# A minibinder against an archaeal RNA 2',3'-cyclic phosphodiesterase

The binder covered a surface of strands and adjoining loops on RNA 2',3'-cyclic phosphodiesterase from a Thermoplasmatales archaeon, where aromatic and aliphatic side chains lay among arginines and lysines. All structures and binding outcomes here were computed, not measured.

Target sequence: MRAFIAIDIGFNEEIEKIFEKLKATNAKLKFVEPANIHLTIKFLGEIDERMKDGIKKVMSDATKDVKPFKARIVGLGCFPDFKNIRVIWLGFHDNGETLKIANYIDEKLVEYGIKRDSSYKPHITIARMKSGENKEKILKIIEENKDKYFGEINCNSIKLKRSILKPDGPIYTDLEEIKL

Starting binder, 72 residues: MKTEEEVLKEFVEFVMSYAKFMGMSVASAFAELLEFLTEEEDDLFYSDEVQEKFKGLNSNETDQLIKDIANQ

Modelled complex:
């Protein structure tokens, strides 16, 4: 099964407003469904379902010294750059809580055959460019909103999620939840 | 007109660039980018060729296949 570890972000009024601005450009975008907006802690790829209990234990251990925390959603960014926009994301900022959790999980999941990341850069993917049509309008919106405050969230749990790829986008289901 | 091999190589190069930018493994970058593939997409993310080539591969197998394609 395909799986990842994440924090749910939700879909507040400021995020909805930026989605509407991006849609109004008529650029060829594929948006993340509002209910699916999340911060990924670790992508697992294809895993055996029998690994789930061991992964839950690693998640529990990663969070044992972490209390519920607040995080800020700040900034609109893209990859690879402003001249060639392919992925559009929101910035995520806390006081090191997700970095601590992500580093622990990344290290401990090696025994399950999951490759290590070299670092952890938190980002909330919201859309992908399907073509270059109207990219100049997208670029302008990104530049105008590069430092925009999109709100604060309460991070109270991390989740193991299953992803089922569909022609019109993925379906996510929660497999496990570790409350902070 | 792009061949299947050219499509796969372009996708693999994009995955490797994304992995470097985000500081993640190529397997993690591949996993994230797959969440956005659709049948409507006709650019670097040809879902049929990519999904068939990588179908059922775990993190280690995905990492190795991406690196093998990149070295061709």
């Amino acid at each position: 099964m395909r799986a990842f570890i994440a924090i749910d972000i939700g879909f507040n009024e400021e995020i909805e407003k930026i989605f509407e601005k991006l849609k109004a450009t008529n650029a060829k975008l594929k948006f993340v469904e509002p209910a699916n907006i999340h911060l990924t802690i670790k992508f697992l790829g294809e895993i055996d379902e029998r690994m789930k209990d061991g992964i839950k234990k690693v998640m529990s251990d990663a969070t044992k010294d972490v209390k519920p925390f607040k995080a800020r959603i700040v900034g609109l960014g893209c990859f690879p750059d402003f001249k060639n926009i392919r992925v559009i994301w929101l910035g995520f900022h806390d006081n090191g809580e997700t970095l601590k959790i992500a580093n622990y999980i990344d290290e401990k999941l090696v025994e399950y055959g999951i490759k290590r990341d070299s670092s952890y850069k938190p980002h909330i993917t919201i859309a992908r460019m399907k073509s270059g049509e109207n990219k100049e309008k997208i670029l302008k919106i990104i530049e105008e909103n590069k430092d925009k405050y999109f709100g604060e969230i309460n991070c109270n749990s991390i989740k193991l999620k299953r992803s089922i790829l569909k022609p019109d986008g993925p379906i996510y289901t929660d497999l496990e939840e570790i409350k902070l | 007109m792009k061949t299947e091999e050219e499509v796969l190589k372009e996708f693999v190069e994009f995955v490797m660039s994304y992995a470097k930018f985000m500081g993640m493994s190529v397997a993690s970058a591949f996993a994230e980018l797959l969440e956005f593939l659709t049948e409507e997409e006709d650019d670097l993310f040809y879902s049929d060729e990519v999904q068939e080539k990588f179908k059922g591969l775990n993190s280690n197998e995905t990492d190795q296949l991406i690196k093998d394609i990149a070295n061709q």

The starting binder met the target through helices 1, 2 and 4 and the loops flanking helix 2. Each variant was built from and compared with the working design, meaning the best design up to that point.

## 1. D63Q

Where D63Q was made, predicted affinity was preserved. In binder helix 4, D63 had formed a salt bridge with target K115. Glutamine still rested against that lysine without the charge pairing, which suggested that the bridge contributed little. The edit was not kept.

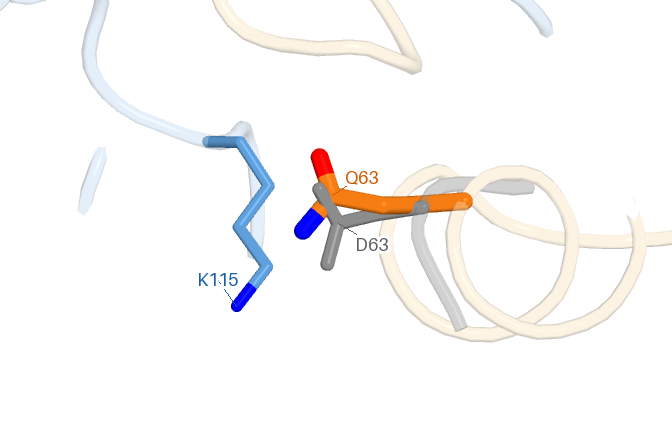
D63Q beside target K115, with the old side chain in gray, the new one in orange and the target in blue. Throughout, dashed lines are the polar contacts of just the one model drawn; the discussion ignores those that don't recur across predictions.

## 2. F21L/E32V/L34F

The binder with F21L/E32V/L34F was a far weaker predicted hit than the working design. L21 in helix 1 and F34 in helix 2 kept their predecessors' partners. V32, also in helix 2, still touched target F43 but lost the glutamate's hydrogen bonds to target H123 and T125. That loss was a plausible cause, though no edit was isolated. All three were dropped.

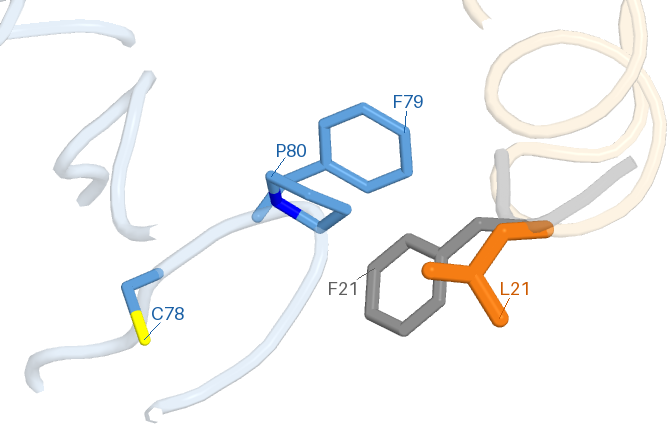
F21L with target C78, F79 and P80.

## 3. S17F/L34I/L44W

When S17F/L34I/L44W was introduced, modelled binding was essentially unchanged. F17 in helix 1 lay against target F79 and P80, and the loop tryptophan spread across target R86, M129, K130 and S131, where both old side chains had made only glancing contact. I34 kept target L165 but lost target R2. The added aromatic surface brought no net benefit, and the starting design stayed.

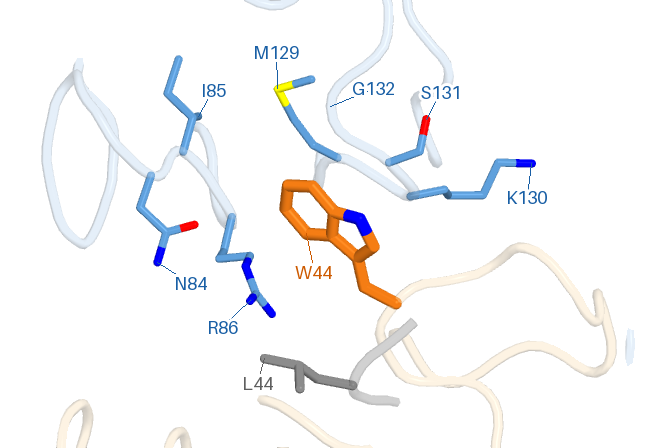
L44W near target R86, M129, K130 and S131.

## 4. E39D

With E39D, predicted affinity climbed. In the loop after helix 2, the glutamate had leaned on target P167, whereas the shorter aspartate formed a salt bridge with target R128. Nearby, binder E41 paired with target K130, and binder D43 gained a backbone hydrogen bond to the same residue, although binder E35 lost its links to target R2 and S163.

Since the charge was unchanged, the benefit probably came from how the acidic loop fitted this basic patch. E39D entered the working design.

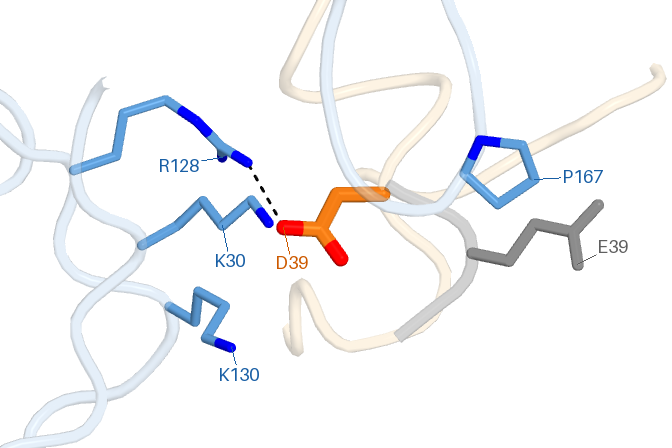
E39D among target K30, R128, K130 and P167.

## 5. E32D/L34G/D39P

The binder carrying E32D/L34G/D39P was predicted to be a much weaker hit. D32 kept the charge but lost the hydrogen bonds to target H123 and T125, presumably for lack of reach. G34 gave up most contact with target R2 and L165, and P39 could not pair with target R128. Glycine may also have loosened helix 2. Any of these could have contributed, and the variant was discarded.

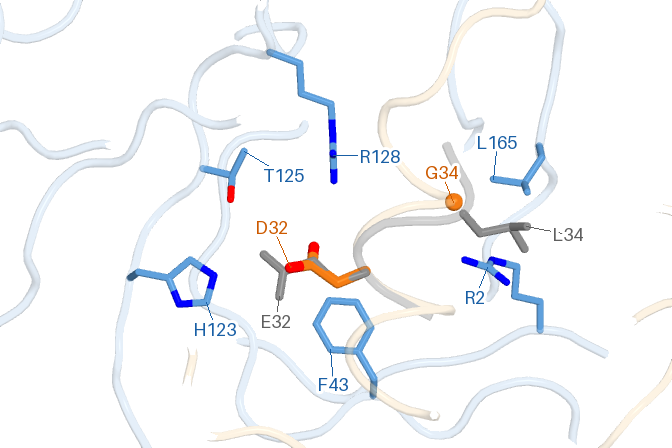
E32D and L34G with target R2, F43, H123, T125, R128 and L165.

## 6. G23R/E32Q/D39S

Introducing G23R/E32Q/D39S weakened computed binding. R23, in the loop after helix 1, retained backbone hydrogen bonds to target S118 and S119, and Q32 still bonded to target H123 and T125. S39, however, lost the salt bridge to target R128, while binder E41 and D43 lost their bonds to target K130. Release of the acidic loop was a likely but unproven explanation. None of the edits was kept.

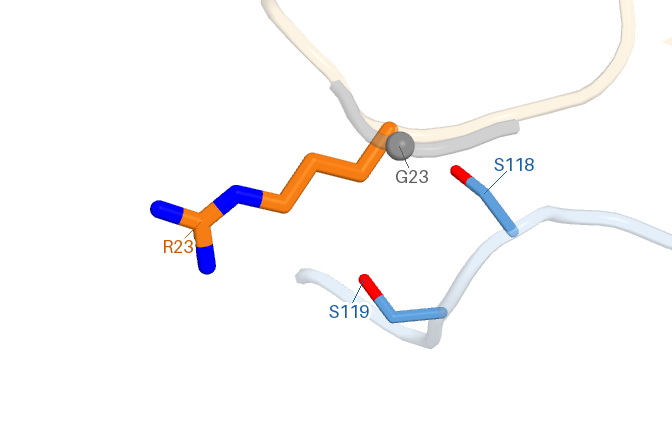
G23R next to target S118 and S119.

## 7. M22Q/A31L/F36K

Where M22Q/A31L/F36K was made, predicted affinity fell. Q22 in helix 1 hydrogen-bonded to target H123 but lost the methionine's contact with target W89. In helix 2, L31 touched target R2, F43 and G45 without the former backbone bond to R2. K36 left the phenylalanine's site on target R86, V87 and R128 and bonded to target H38 and T40. The new polar contacts apparently did not repay the lost packing, and the working design stood.

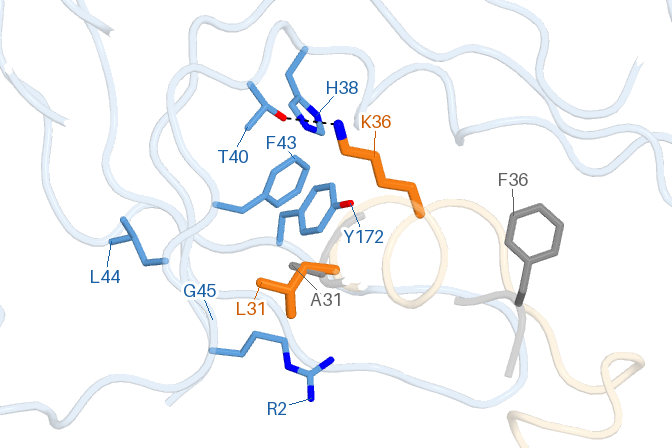
F36K and A31L with target R2, H38, T40, F43 and G45, the old binder overlaid on the new pose.

## 8. S25R/L34D/L44D

The S25R/L34D/L44D binder was a weaker predicted hit than the working design. R25, in the loop before helix 2, lay along target K115, R116 and D117. D34 formed a salt bridge with target R2 but lost target L165, and D44 paired with target R86. Charged groups are costly to strip of water, so the new pairs may have been worth less than the leucine contacts they replaced. The edits were set aside.

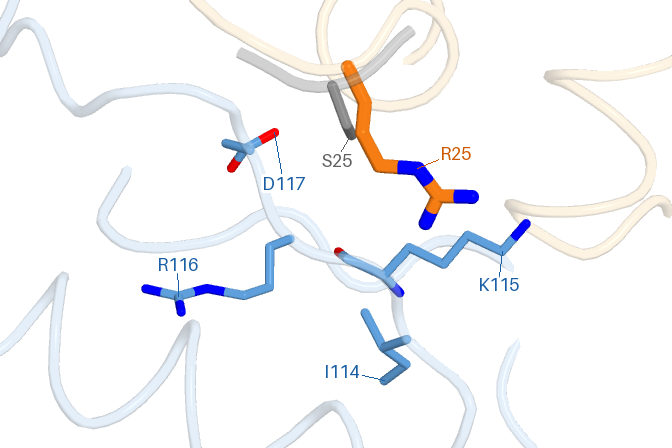
S25R alongside target I114, K115, R116 and D117.

## 9. Y18T/F36W/D39W

When Y18T/F36W/D39W was introduced, modelled binding weakened. T18 in helix 1 stayed on target F79 but lost the tyrosine's hydrogen bond to target H123. W36 remained on target V87 and R128 and also reached F79 and T125. W39 only grazed target K166 and P167, and the loop's salt bridges to target R128 and K130 disappeared. This echoed the earlier replacements of D39, though again with other edits present. The variant was not retained.

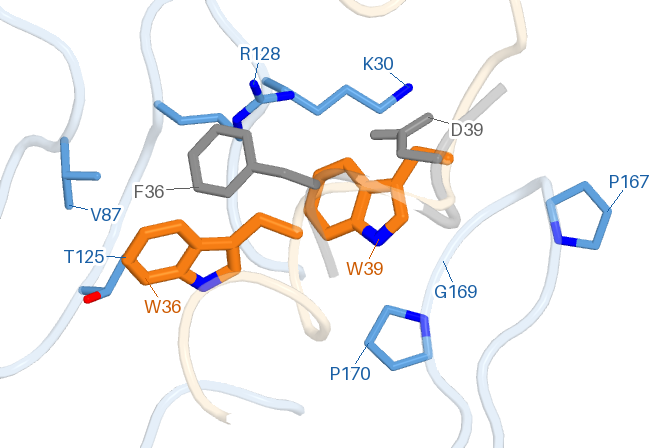
F36W and D39W with target V87, T125, R128 and P167, the old binder overlaid on the new pose.

## 10. N58R

With N58R, computed affinity dropped. The asparagine, in the loop before helix 4, had hardly reached target E46, while arginine paired with target D48 and lay against target M51. Elsewhere, binder E35 regained target R2, and binder D43 lost its backbone bond to target K130. The local gains did not explain the decline, although the distant shift might have contributed. N58 stayed.

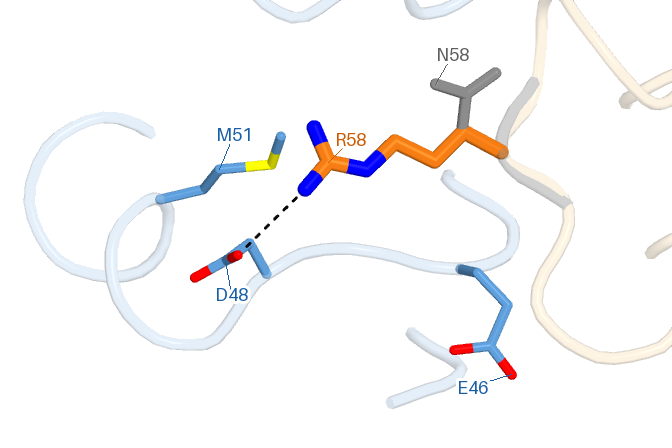
N58R near target E46, D48 and M51.

## 11. A31F

The A31F binder was predicted to be a hit comparable to the working design. Alanine had touched target F43 and made a backbone hydrogen bond to target R2. Phenylalanine lost that bond but covered target F43, L44 and G45. The site seemed to have room for a ring without rewarding it, and the edit was not adopted.

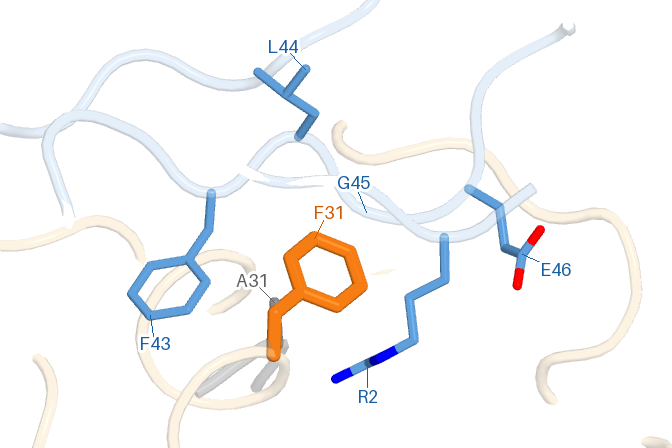
A31F with target R2, F43, L44, G45 and E46.

## 12. M22F

Introducing M22F left predicted binding about the same. The ring kept the methionine's contacts with target W89 and H123 and added target F79 and K121, with a backbone bond to the latter. Meanwhile, binder M24 and S28 lost their hold on target D117. Gains and losses may have cancelled, and the working design was unchanged.

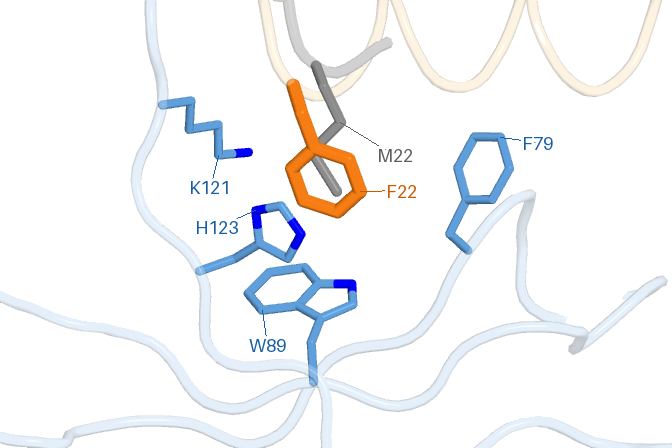
M22F among target F79, W89, K121 and H123.

## 13. Y18G/M22F/A31D

Where Y18G/M22F/A31D was made, predicted affinity rose. G18 gave up the tyrosine's hydrogen bond to target H123 and most of its contact with target F79, while F22 sat against target F79, W89 and H123. D31 kept target F43 and added a salt bridge to target R2 and a hydrogen bond to the backbone of target G45.

Because M22F alone had been neutral, the gain appeared to need at least one other edit. The aspartate may have supplied it, or removing the tyrosine may have eased the fit of F22 one helical turn away. All three edits joined the working design.

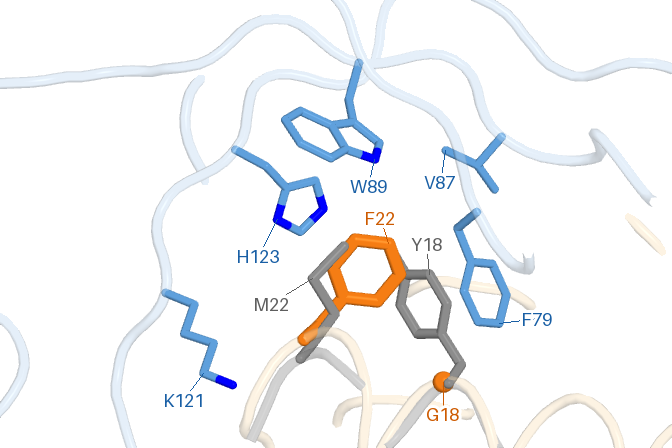
M22F and Y18G with target F79, V87, W89, K121 and H123.

## 14. L44F

The binder with L44F was a weaker computed hit. The loop leucine had only brushed target R86, and phenylalanine found no lasting partner. Binder E32 and E35 each lost a contact with target R128, and binder L34 left target R2, suggesting an indirect disturbance of helix 2. L44 was retained.

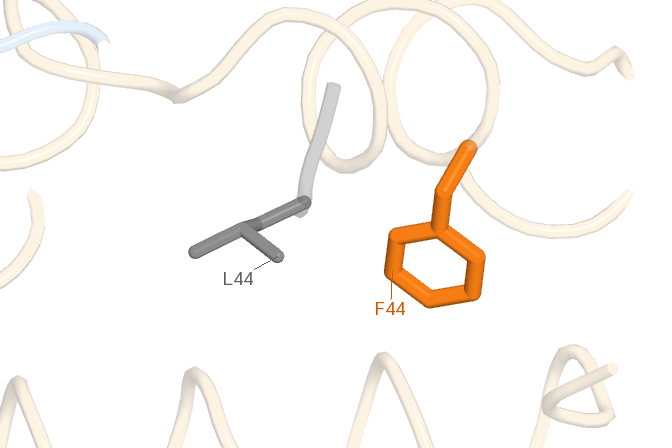
L44F with the old binder overlaid on the new pose and no target residue near enough to draw.

## 15. F36L/T38A/D63E

When F36L/T38A/D63E was introduced, predicted binding weakened. L36 still touched target R128 but no longer reached target R86 or V87. A38 in helix 2 kept target L165, and E63 kept target K115. Loss of the broad ring at binder position 36 was the most evident candidate, though it was not tested alone. The variant was dropped.

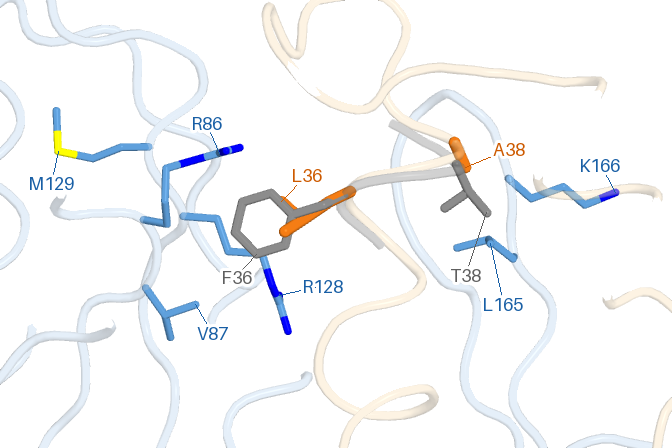
F36L and T38A with target R86, V87, R128 and L165.

## 16. L37F

With L37F, modelled affinity declined. Neither side chain at this helix 2 position held a persistent contact with the target. However, binder E35 lost target L165, and binder E40 lost both its packing and its backbone bond with target P167. The bulkier ring may have shifted the end of the helix and the following loop. The edit was not kept.

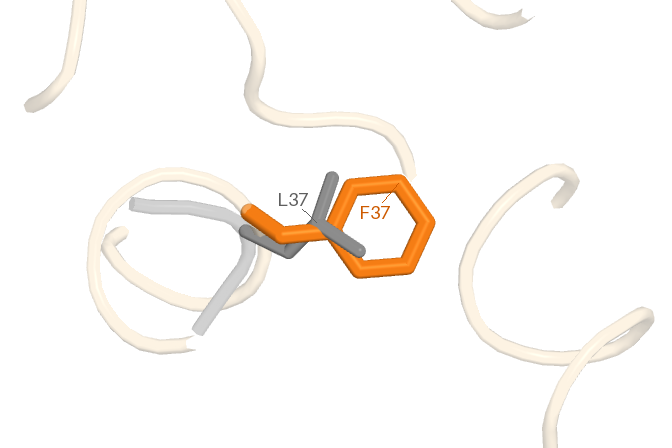
L37F, with no target residue close enough to show.

## The resulting design and the target's preferences

The best design overall carried Y18G/M22F/A31D/E39D. It was predicted to bind far better than the start, and its interface was modelled with confidence.

Final sequence: MKTEEEVLKEFVEFVMSGAKFFGMSVASAFDELLEFLTDEEDDLFYSDEVQEKFKGLNSNETDQLIKDIANQ

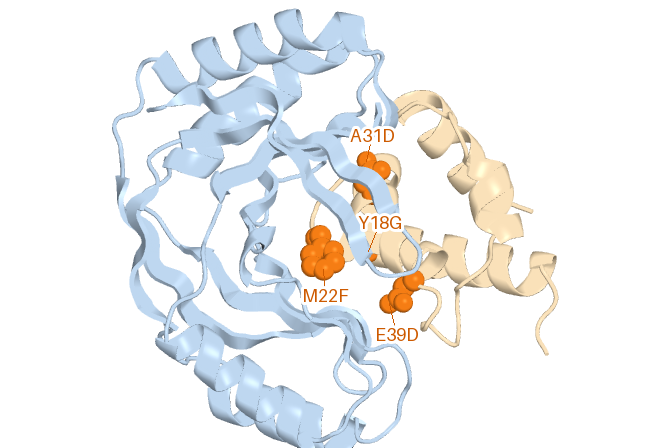
The final complex, with the target in pale blue, the binder in pale orange and side chains that differ from the start as orange spheres.

The predictions favored hydrophobic cover over the target's aromatic patch. Binder F14, F21 and F22 gathered around target F79, with the last two also on W89. Glycine at binder position 18 and phenylalanine at 22 were favored as a set with aspartate at 31, which faced target R2.

On helix 2, the favored designs had a glutamate at 32, long enough to bond to target H123 and T125, a hydrophobic residue at 34 against target L165, and phenylalanine at 36 across target R86, V87 and R128. Both variants that shortened position 32 fared far worse, although each carried other edits.

The predictions also favored an acidic loop after helix 2, facing target R86, R128 and K130. E39D was the only single edit that improved predicted binding, and every variant replacing D39 did worse. In the final model, however, binder E32 and E35 held the salt bridges to target R128, so D39 may have mattered partly by shaping the loop. Binder E41 and D43 engaged target K130, and binder D42 paired with target R86. Further contacts ran from binder positions 23 to 25 to target D117 through S119, and from helix 4 to target G113 through K115.

The predictions disfavored phenylalanine at binder positions 37 and 44 and arginine at 58, along with combinations that replaced F36 or traded L34 for glycine or aspartate. Extra bulk or a new salt bridge was not enough by itself, and often came with lost contacts elsewhere.